A leucine on a helix of the Holliday junction resolvase from Veillonella lies at the center of the site considered here. Acidic residues sit on one side of it, and a methionine and several arginines on the other. The binder is a nanobody, numbered sequentially along its chain rather than by an antibody scheme. All structures and effects on binding are a model's predictions, plausible but never measured.

Target sequence: MIKIKLDLEYPSLNEYIQAERSNRYKGAKLKKDYTEATQLMVARYRGAVKSKADIHFEWHTSRRVDPDNLDFARKFILDGLVRAGVLIDDNQAYIGRLSSEVVKDKQGYVIVMIKEQGYDVK

Starting nanobody: QVQLVESGGGLVQPGGSLRLSCAASGFTFSDYGMNWYRQVPGQGLEWVTSILSSGITGYADSVKGRFTVSRDNPKSTVSLQMNSLKPEDTGVYYCMALGVDVPGEEHWGQGTQVTVSS

Modelled complex:
């Protein structure tokens, strides 16, 4: 199992929608920037995941945010993991169960836990 | 040939400051995101900070408010200003370049030693 801490406050769905509604360029830039930031932060894990994996997102935030608002940002993280070569791809062949939880914390970050399905201890 | 060369490491007392520099050559620097990583004794590589090709910055919680990353695209350099240094900041600091539009293209420097000791 791989455990990655991303010291970044990802945008909520509402922030993304607001950017995209102001103009399409702002939405595309937000996606590009957060995908690049993720890619940079996870680069050392290149090649670490070689088969279908379950991925859990533990969102740490001081904000009162609905979980589905944060689940939108999973796309930026998955895209970043693929671009960095940590995951081979983000389709059904390589992504199993996706899960999330929100943990109240004065600091904003996310812990990404990746477990390849072939590593079941039972 | 891509080359990244870190400099500015050394021995400093707790509470002191150092400025690291990374000189890049052999690629279009403005197209690359830049990282600082550190190898802490007895631990693996730790992400310290990133500066995106756009100039947007991010910091690990352990260094926020103490470290500042910057880039000078005309000079093809990235710098890391480290203030209020602590013994736990001791390690080998690496700069790393990552192509924004070329998945999996990454380049690493040889590292520079930072030692914070009283």
């Amino acid at each position: 199992m791989i455990k990655i801490k991303l010291d970044l406050e990802y945008p909520s769905l509402n922030e993304y929608i607001q950017a995209e509604r102001s103009n399409r360029y702002k939405g595309a830039k937000l996606k590009k920037d957060y995908t690049e930031a993720t890619q940079l932060m996870v680069a050392r894990y290149r090649g670490a995941v070689k088969s279908k994996a379950d991925i859990h997102f533990e969102w740490h935030t001081s904000r009162r945010v609905d979980p589905d608002n944060l689940d939108f940002a999973r796309k930026f993280i998955l895209d970043g993991l693929v671009r960095a070569g940590v995951l081979i791809d983000d389709n059904q062949a390589y992504i199993g169960r996706l899960s999330s939880e929100v943990v109240k914390d004065k600091q904003g970050y996310v812990i990404v836990m990746i477990k390849e399905q072939g590593y079941d201890v039972k | 040939q891509v080359q990244l060369v870190e400099s500015g490491g050394g021995l400093v007392q707790p509470g002191g400051s150092l400025r690291l520099s990374c000189a890049a050559s052999g690629f279009t620097f403005s197209d690359y995101g830049m990282n600082w990583y550190r190898q802490v004794p007895g631990q693996g590589l730790e992400w310290v900070t990133s500066i995106l090709s756009s100039g947007i910055t991010g910091y690990a919680d352990s260094v926020k408010g103490r470290f500042t990353v910057s880039r000078d695209n005309p000079k093809s350099t990235v710098s890391l200003q480290m203030n209020s240094l602590k013994p736990e900041d001791t390690g080998v600091y690496y700069c790393m370049a990552l192509g924004v539009d070329v998945p999996g293209e990454e380049h690493w420097g040889q590292g520079t030693q930072v030692t914070v000791s009283s």

The central leucine is target L40. Each variant is made from the incumbent, the best design so far, and compared with it.

The mutation L52R replaces a CDR2 leucine that packs against target D33, E36, A37 and L40. Predicted affinity falls, and the model cannot place the variant reliably. Although the acids might seem to invite arginine, a compact, branched hydrocarbon probably fits this surface better.

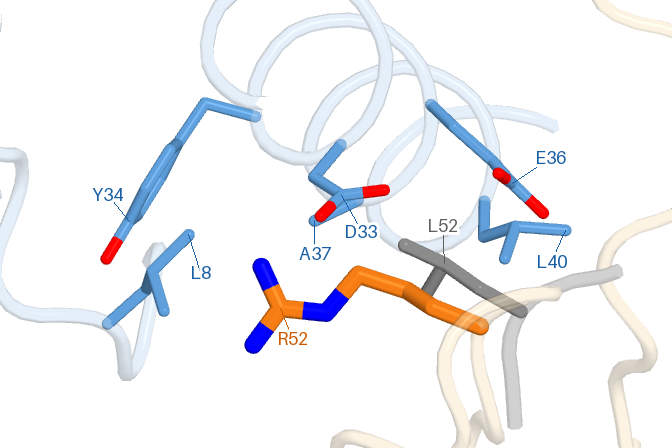
L52R beside target D33, E36, A37 and L40, with the old side chain gray, the new one orange and target residues blue. Dashes in these pictures mark polar contacts in a single prediction; the text follows the consensus of the predictions, so the two can differ.

In CDR3, P103L changes a proline that only grazes target R83. The mutation is predicted to impair binding, and no dependable pose emerges. So light a contact explains little, though leucine may alter the shape of the loop.

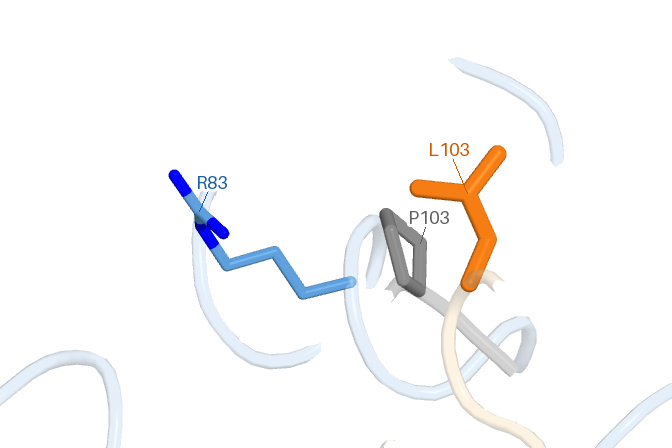
P103L laid onto the incumbent's pose, near target R83.

G33N adds a side chain in CDR1, where glycine lies in faint contact with target E36 and L40. Predicted affinity decreases sharply, and the binding geometry becomes uncertain. The helix may pass too close to leave room for asparagine.

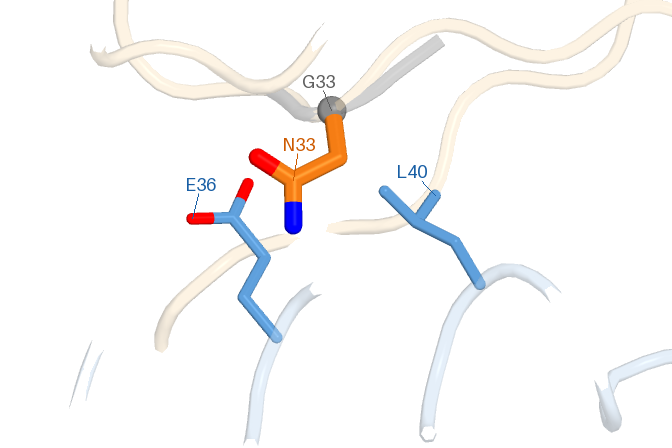
G33N overlaid on the incumbent's pose, with target E36 and L40.

Binder N35, also in CDR1, packs on target L40 and hydrogen-bonds to its backbone. With N35M, predicted affinity falls steeply and no convincing complex forms. Methionine is longer and cannot reproduce the amide's hydrogen bond, which likely outweighs any hydrophobic gain.

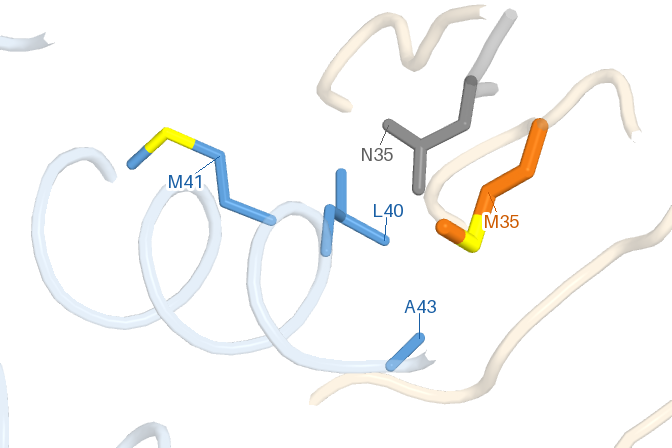
N35M with target L40, M41 and A43.

L52M returns to the leucine lying across target D33, E36, A37 and L40. It is predicted to impair binding and leaves the pose in doubt. Since uncharged methionine loses ground as arginine does, the shared problem may be a long, flexible chain in place of leucine's branched shape.

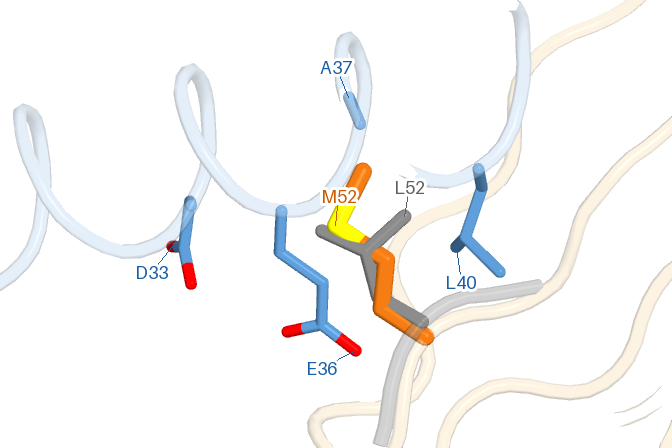
L52M placed on the incumbent's pose, against target D33, E36, A37 and L40.

V100I enlarges a CDR3 valine that rests on target E36. Predicted affinity is essentially unchanged. Isoleucine keeps that packing, and its backbone hydrogen-bonds to target R83, while binder G104 loses its backbone bond to the same arginine. The exchange appears even, and valine stays.

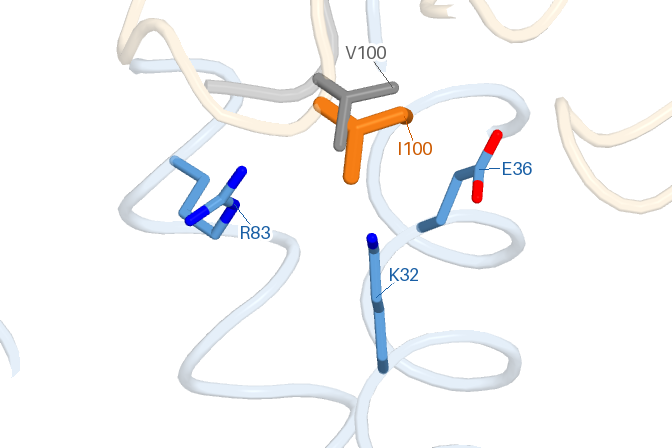
V100I among target K32, E36 and R83.

G33H puts a ring on the glycine that skims target E36 and L40. The predicted affinity decreases greatly, with no trustworthy pose. As with asparagine, crowding is a reasonable explanation.

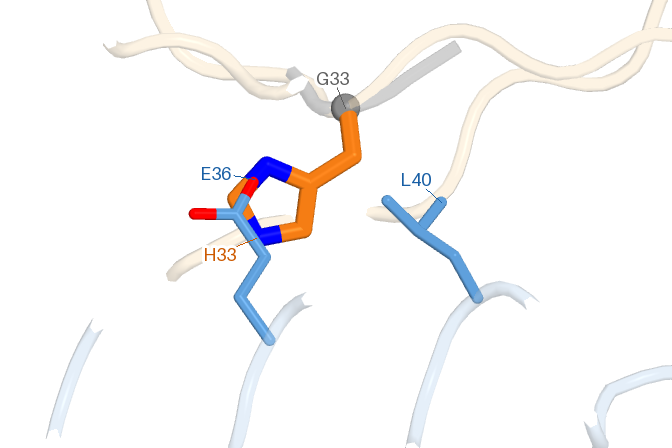
G33H superimposed on the incumbent's pose, beside target E36 and L40.

The CDR2 serine changed by S54N makes only glancing contact with target K29 and D33. This mutation is predicted to impair binding severely, and the model settles on no clear arrangement. Those weak contacts do not account for so large an effect.

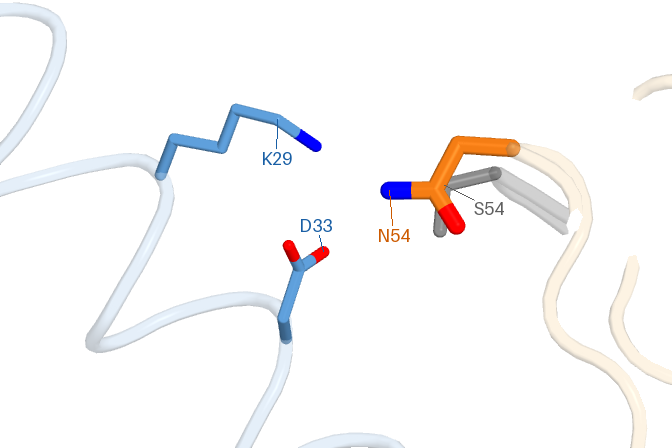
S54N laid onto the incumbent's pose, with target K29 and D33.

P103Q offers a polar side chain where proline brushes target R83. Predicted affinity falls, and the placement is again unreliable. Glutamine and leucine differ in polarity, but both may give the backbone more freedom than suits this loop.

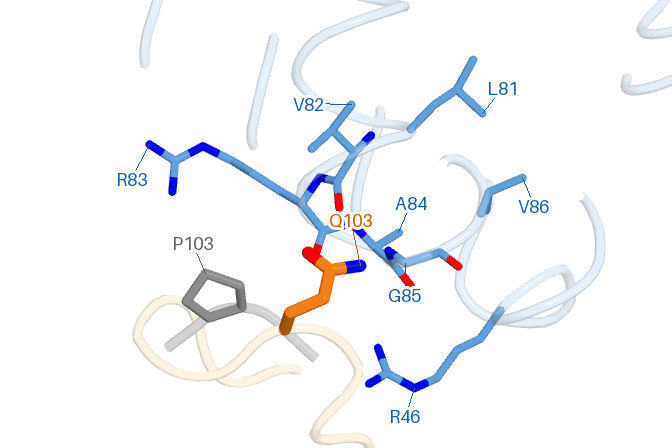
P103Q on the incumbent's pose, near target R46, V82, R83 and A84.

P103V substitutes valine for the same proline at the edge of target R83. Predicted affinity holds steady. Valine packs against the arginine, and its branching close to the backbone may preserve some of proline's restraint, as leucine and glutamine would not. With no clear gain, proline is retained.

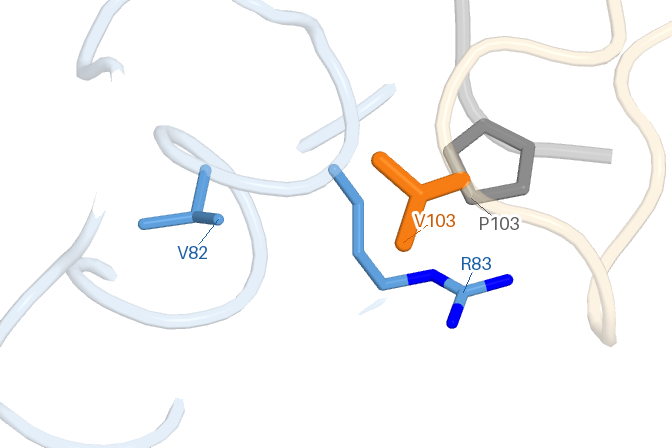
P103V next to target V82 and R83.

L98V shortens a CDR3 leucine that packs on target Q39 and L40. Predicted affinity rises markedly, and this variant becomes the incumbent. Valine keeps both partners, and binder M96 now packs on target A43. The smaller side chain probably lets the nanobody seat more snugly against the helix, bringing a neighbor into contact.

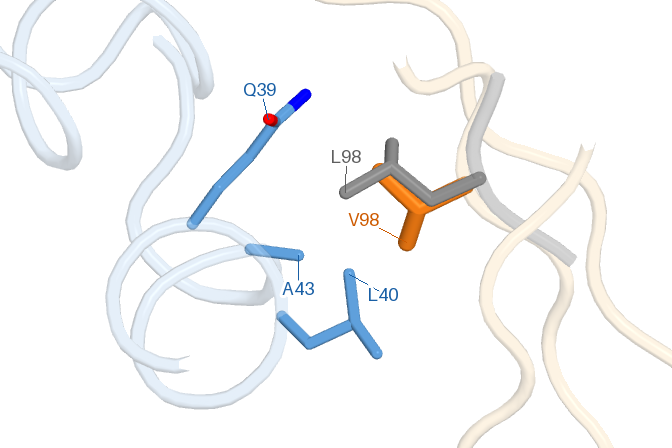
L98V facing target Q39, L40 and A43.

G33N is now made with V98 in place, again replacing the glycine that lightly meets target E36 and L40. It is predicted to impair binding greatly. The pose shifts, leaving asparagine just brushing target Q39. Binder N35 and Y37 lose their hydrogen bonds to the backbone of target L40 and M41, respectively, and Y37 comes off target R44. A new salt bridge from binder E106 to target R46 does not compensate. The added side chain seems to push the central contacts out of register.

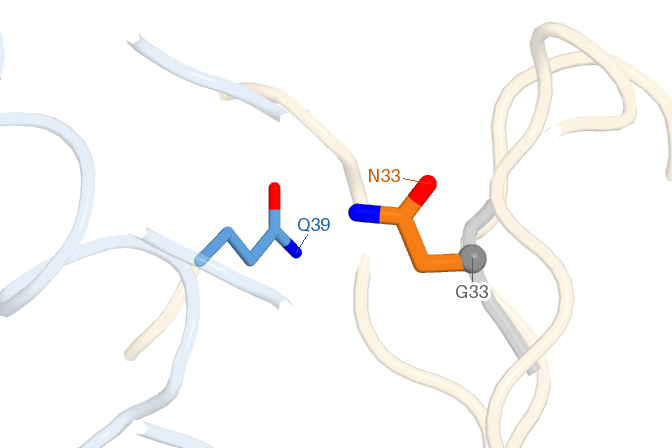
G33N near target Q39, with the old binder laid onto the new pose.

N35T places a shorter polar residue where asparagine packs on target L40 and bonds to its backbone. Predicted affinity decreases. Threonine scarcely reaches L40, and binder G99 loses a backbone hydrogen bond to target Q39, although the E106 salt bridge to target R46 appears here too. Taken with N35M, this suggests that the position needs both the reach and the amide of asparagine.

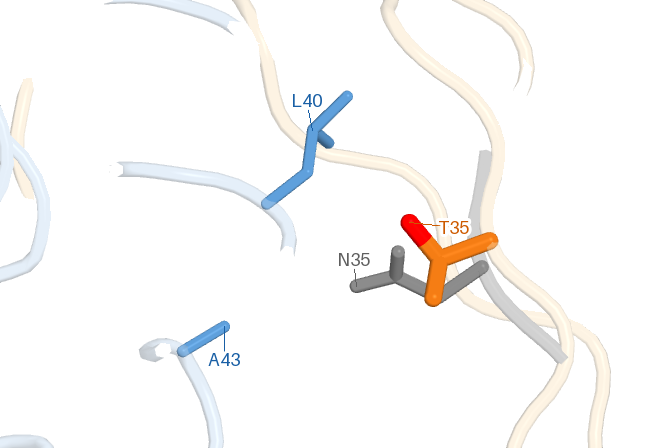
N35T beside target L40 and A43.

S53T adds a methyl group to a CDR2 serine that hydrogen-bonds to target E36 through both backbone and side chain. The mutation is predicted to improve binding and joins L98V in the incumbent. Threonine keeps the hydrogen bonds and also packs on the glutamate, a likely source of the gain. Elsewhere, binder V100 takes over from G99 in bonding to target Q39, and binder E106 pairs with target R46. That salt bridge also forms in variants that fare worse, so it cannot by itself ensure an improvement.

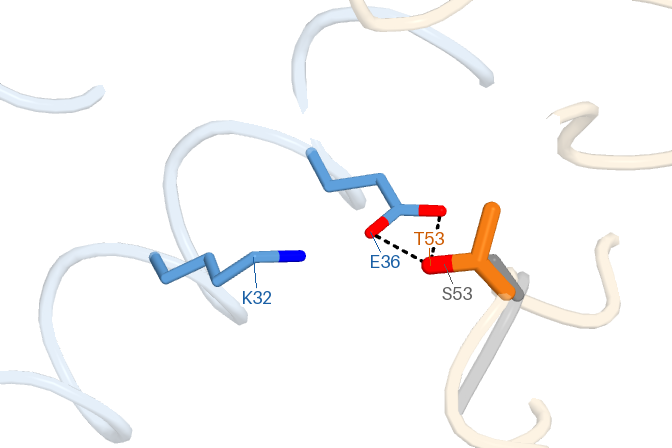
S53T with target K32 and E36.

G33A adds only a methyl group to the glycine next to target E36 and L40. Predicted affinity falls sharply, and the model finds no pose it can rely on. Alanine thus joins asparagine and histidine, suggesting that there is no room for a side chain, or that the backbone needs a conformation available mainly to glycine.

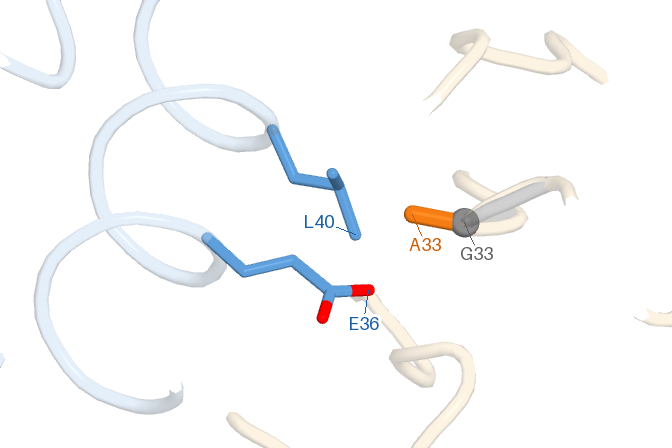
G33A overlaid on the incumbent's pose, by target E36 and L40.

E105Y replaces a CDR3 glutamate that has no lasting contact with the target. Predicted affinity stays about level. Tyrosine finds no steady partner either, which probably explains the indifference. Binder V98 gains packing on target A43 while G104 loses its backbone bond to target R83, and the mutation is not kept.

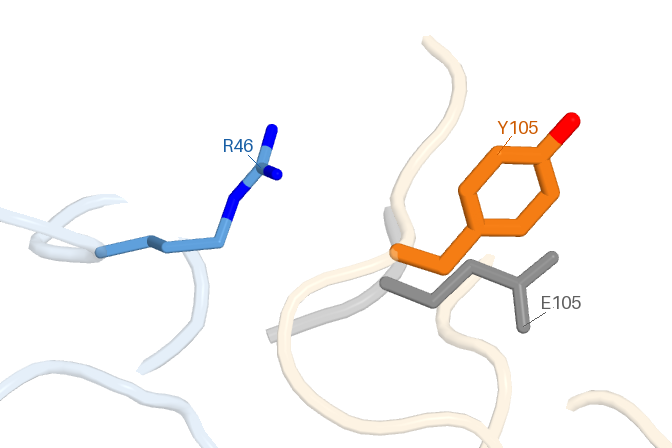
E105Y in the vicinity of target R46.

The best design overall is S53T+L98V, with a confidently modelled interface and a much higher predicted affinity than the starting nanobody.

Final nanobody: QVQLVESGGGLVQPGGSLRLSCAASGFTFSDYGMNWYRQVPGQGLEWVTSILTSGITGYADSVKGRFTVSRDNPKSTVSLQMNSLKPEDTGVYYCMAVGVDVPGEEHWGQGTQVTVSS

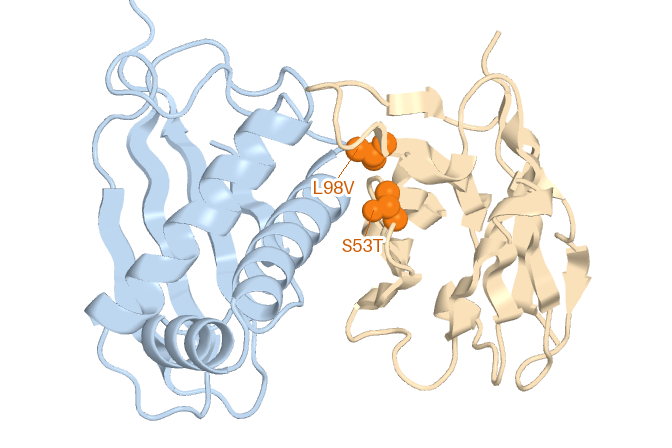
The final complex, with the target pale blue, the binder pale orange and the side chains that differ from the start as orange spheres.

The predictions favor a binder that fits closely along the helix bearing target L40. On the binder, this means glycine at 33, a hydrogen-bonding asparagine at 35, a branched leucine at 52 and a small hydrophobic valine at 98. Target E36 is best met by threonine at binder position 53, which combines hydrogen bonding with packing, and by valine or isoleucine at 100. Serine is preferred to asparagine at 54, and proline or valine suits 103.

Around this core, binder Y37, L45, W47 and W108 cover target M41 and R44, while the acidic binder residues D61, D101 and E106 pair with target K5, R83 and R46, respectively. These contacts are modelled but were not tested by mutation. The changes to avoid are a side chain at binder position 33, loss of the amide at 35, and longer, flexible residues at 52 or 103. At this site, the predicted gains come from adding or removing a single carbon while preserving the chemistry of an existing contact.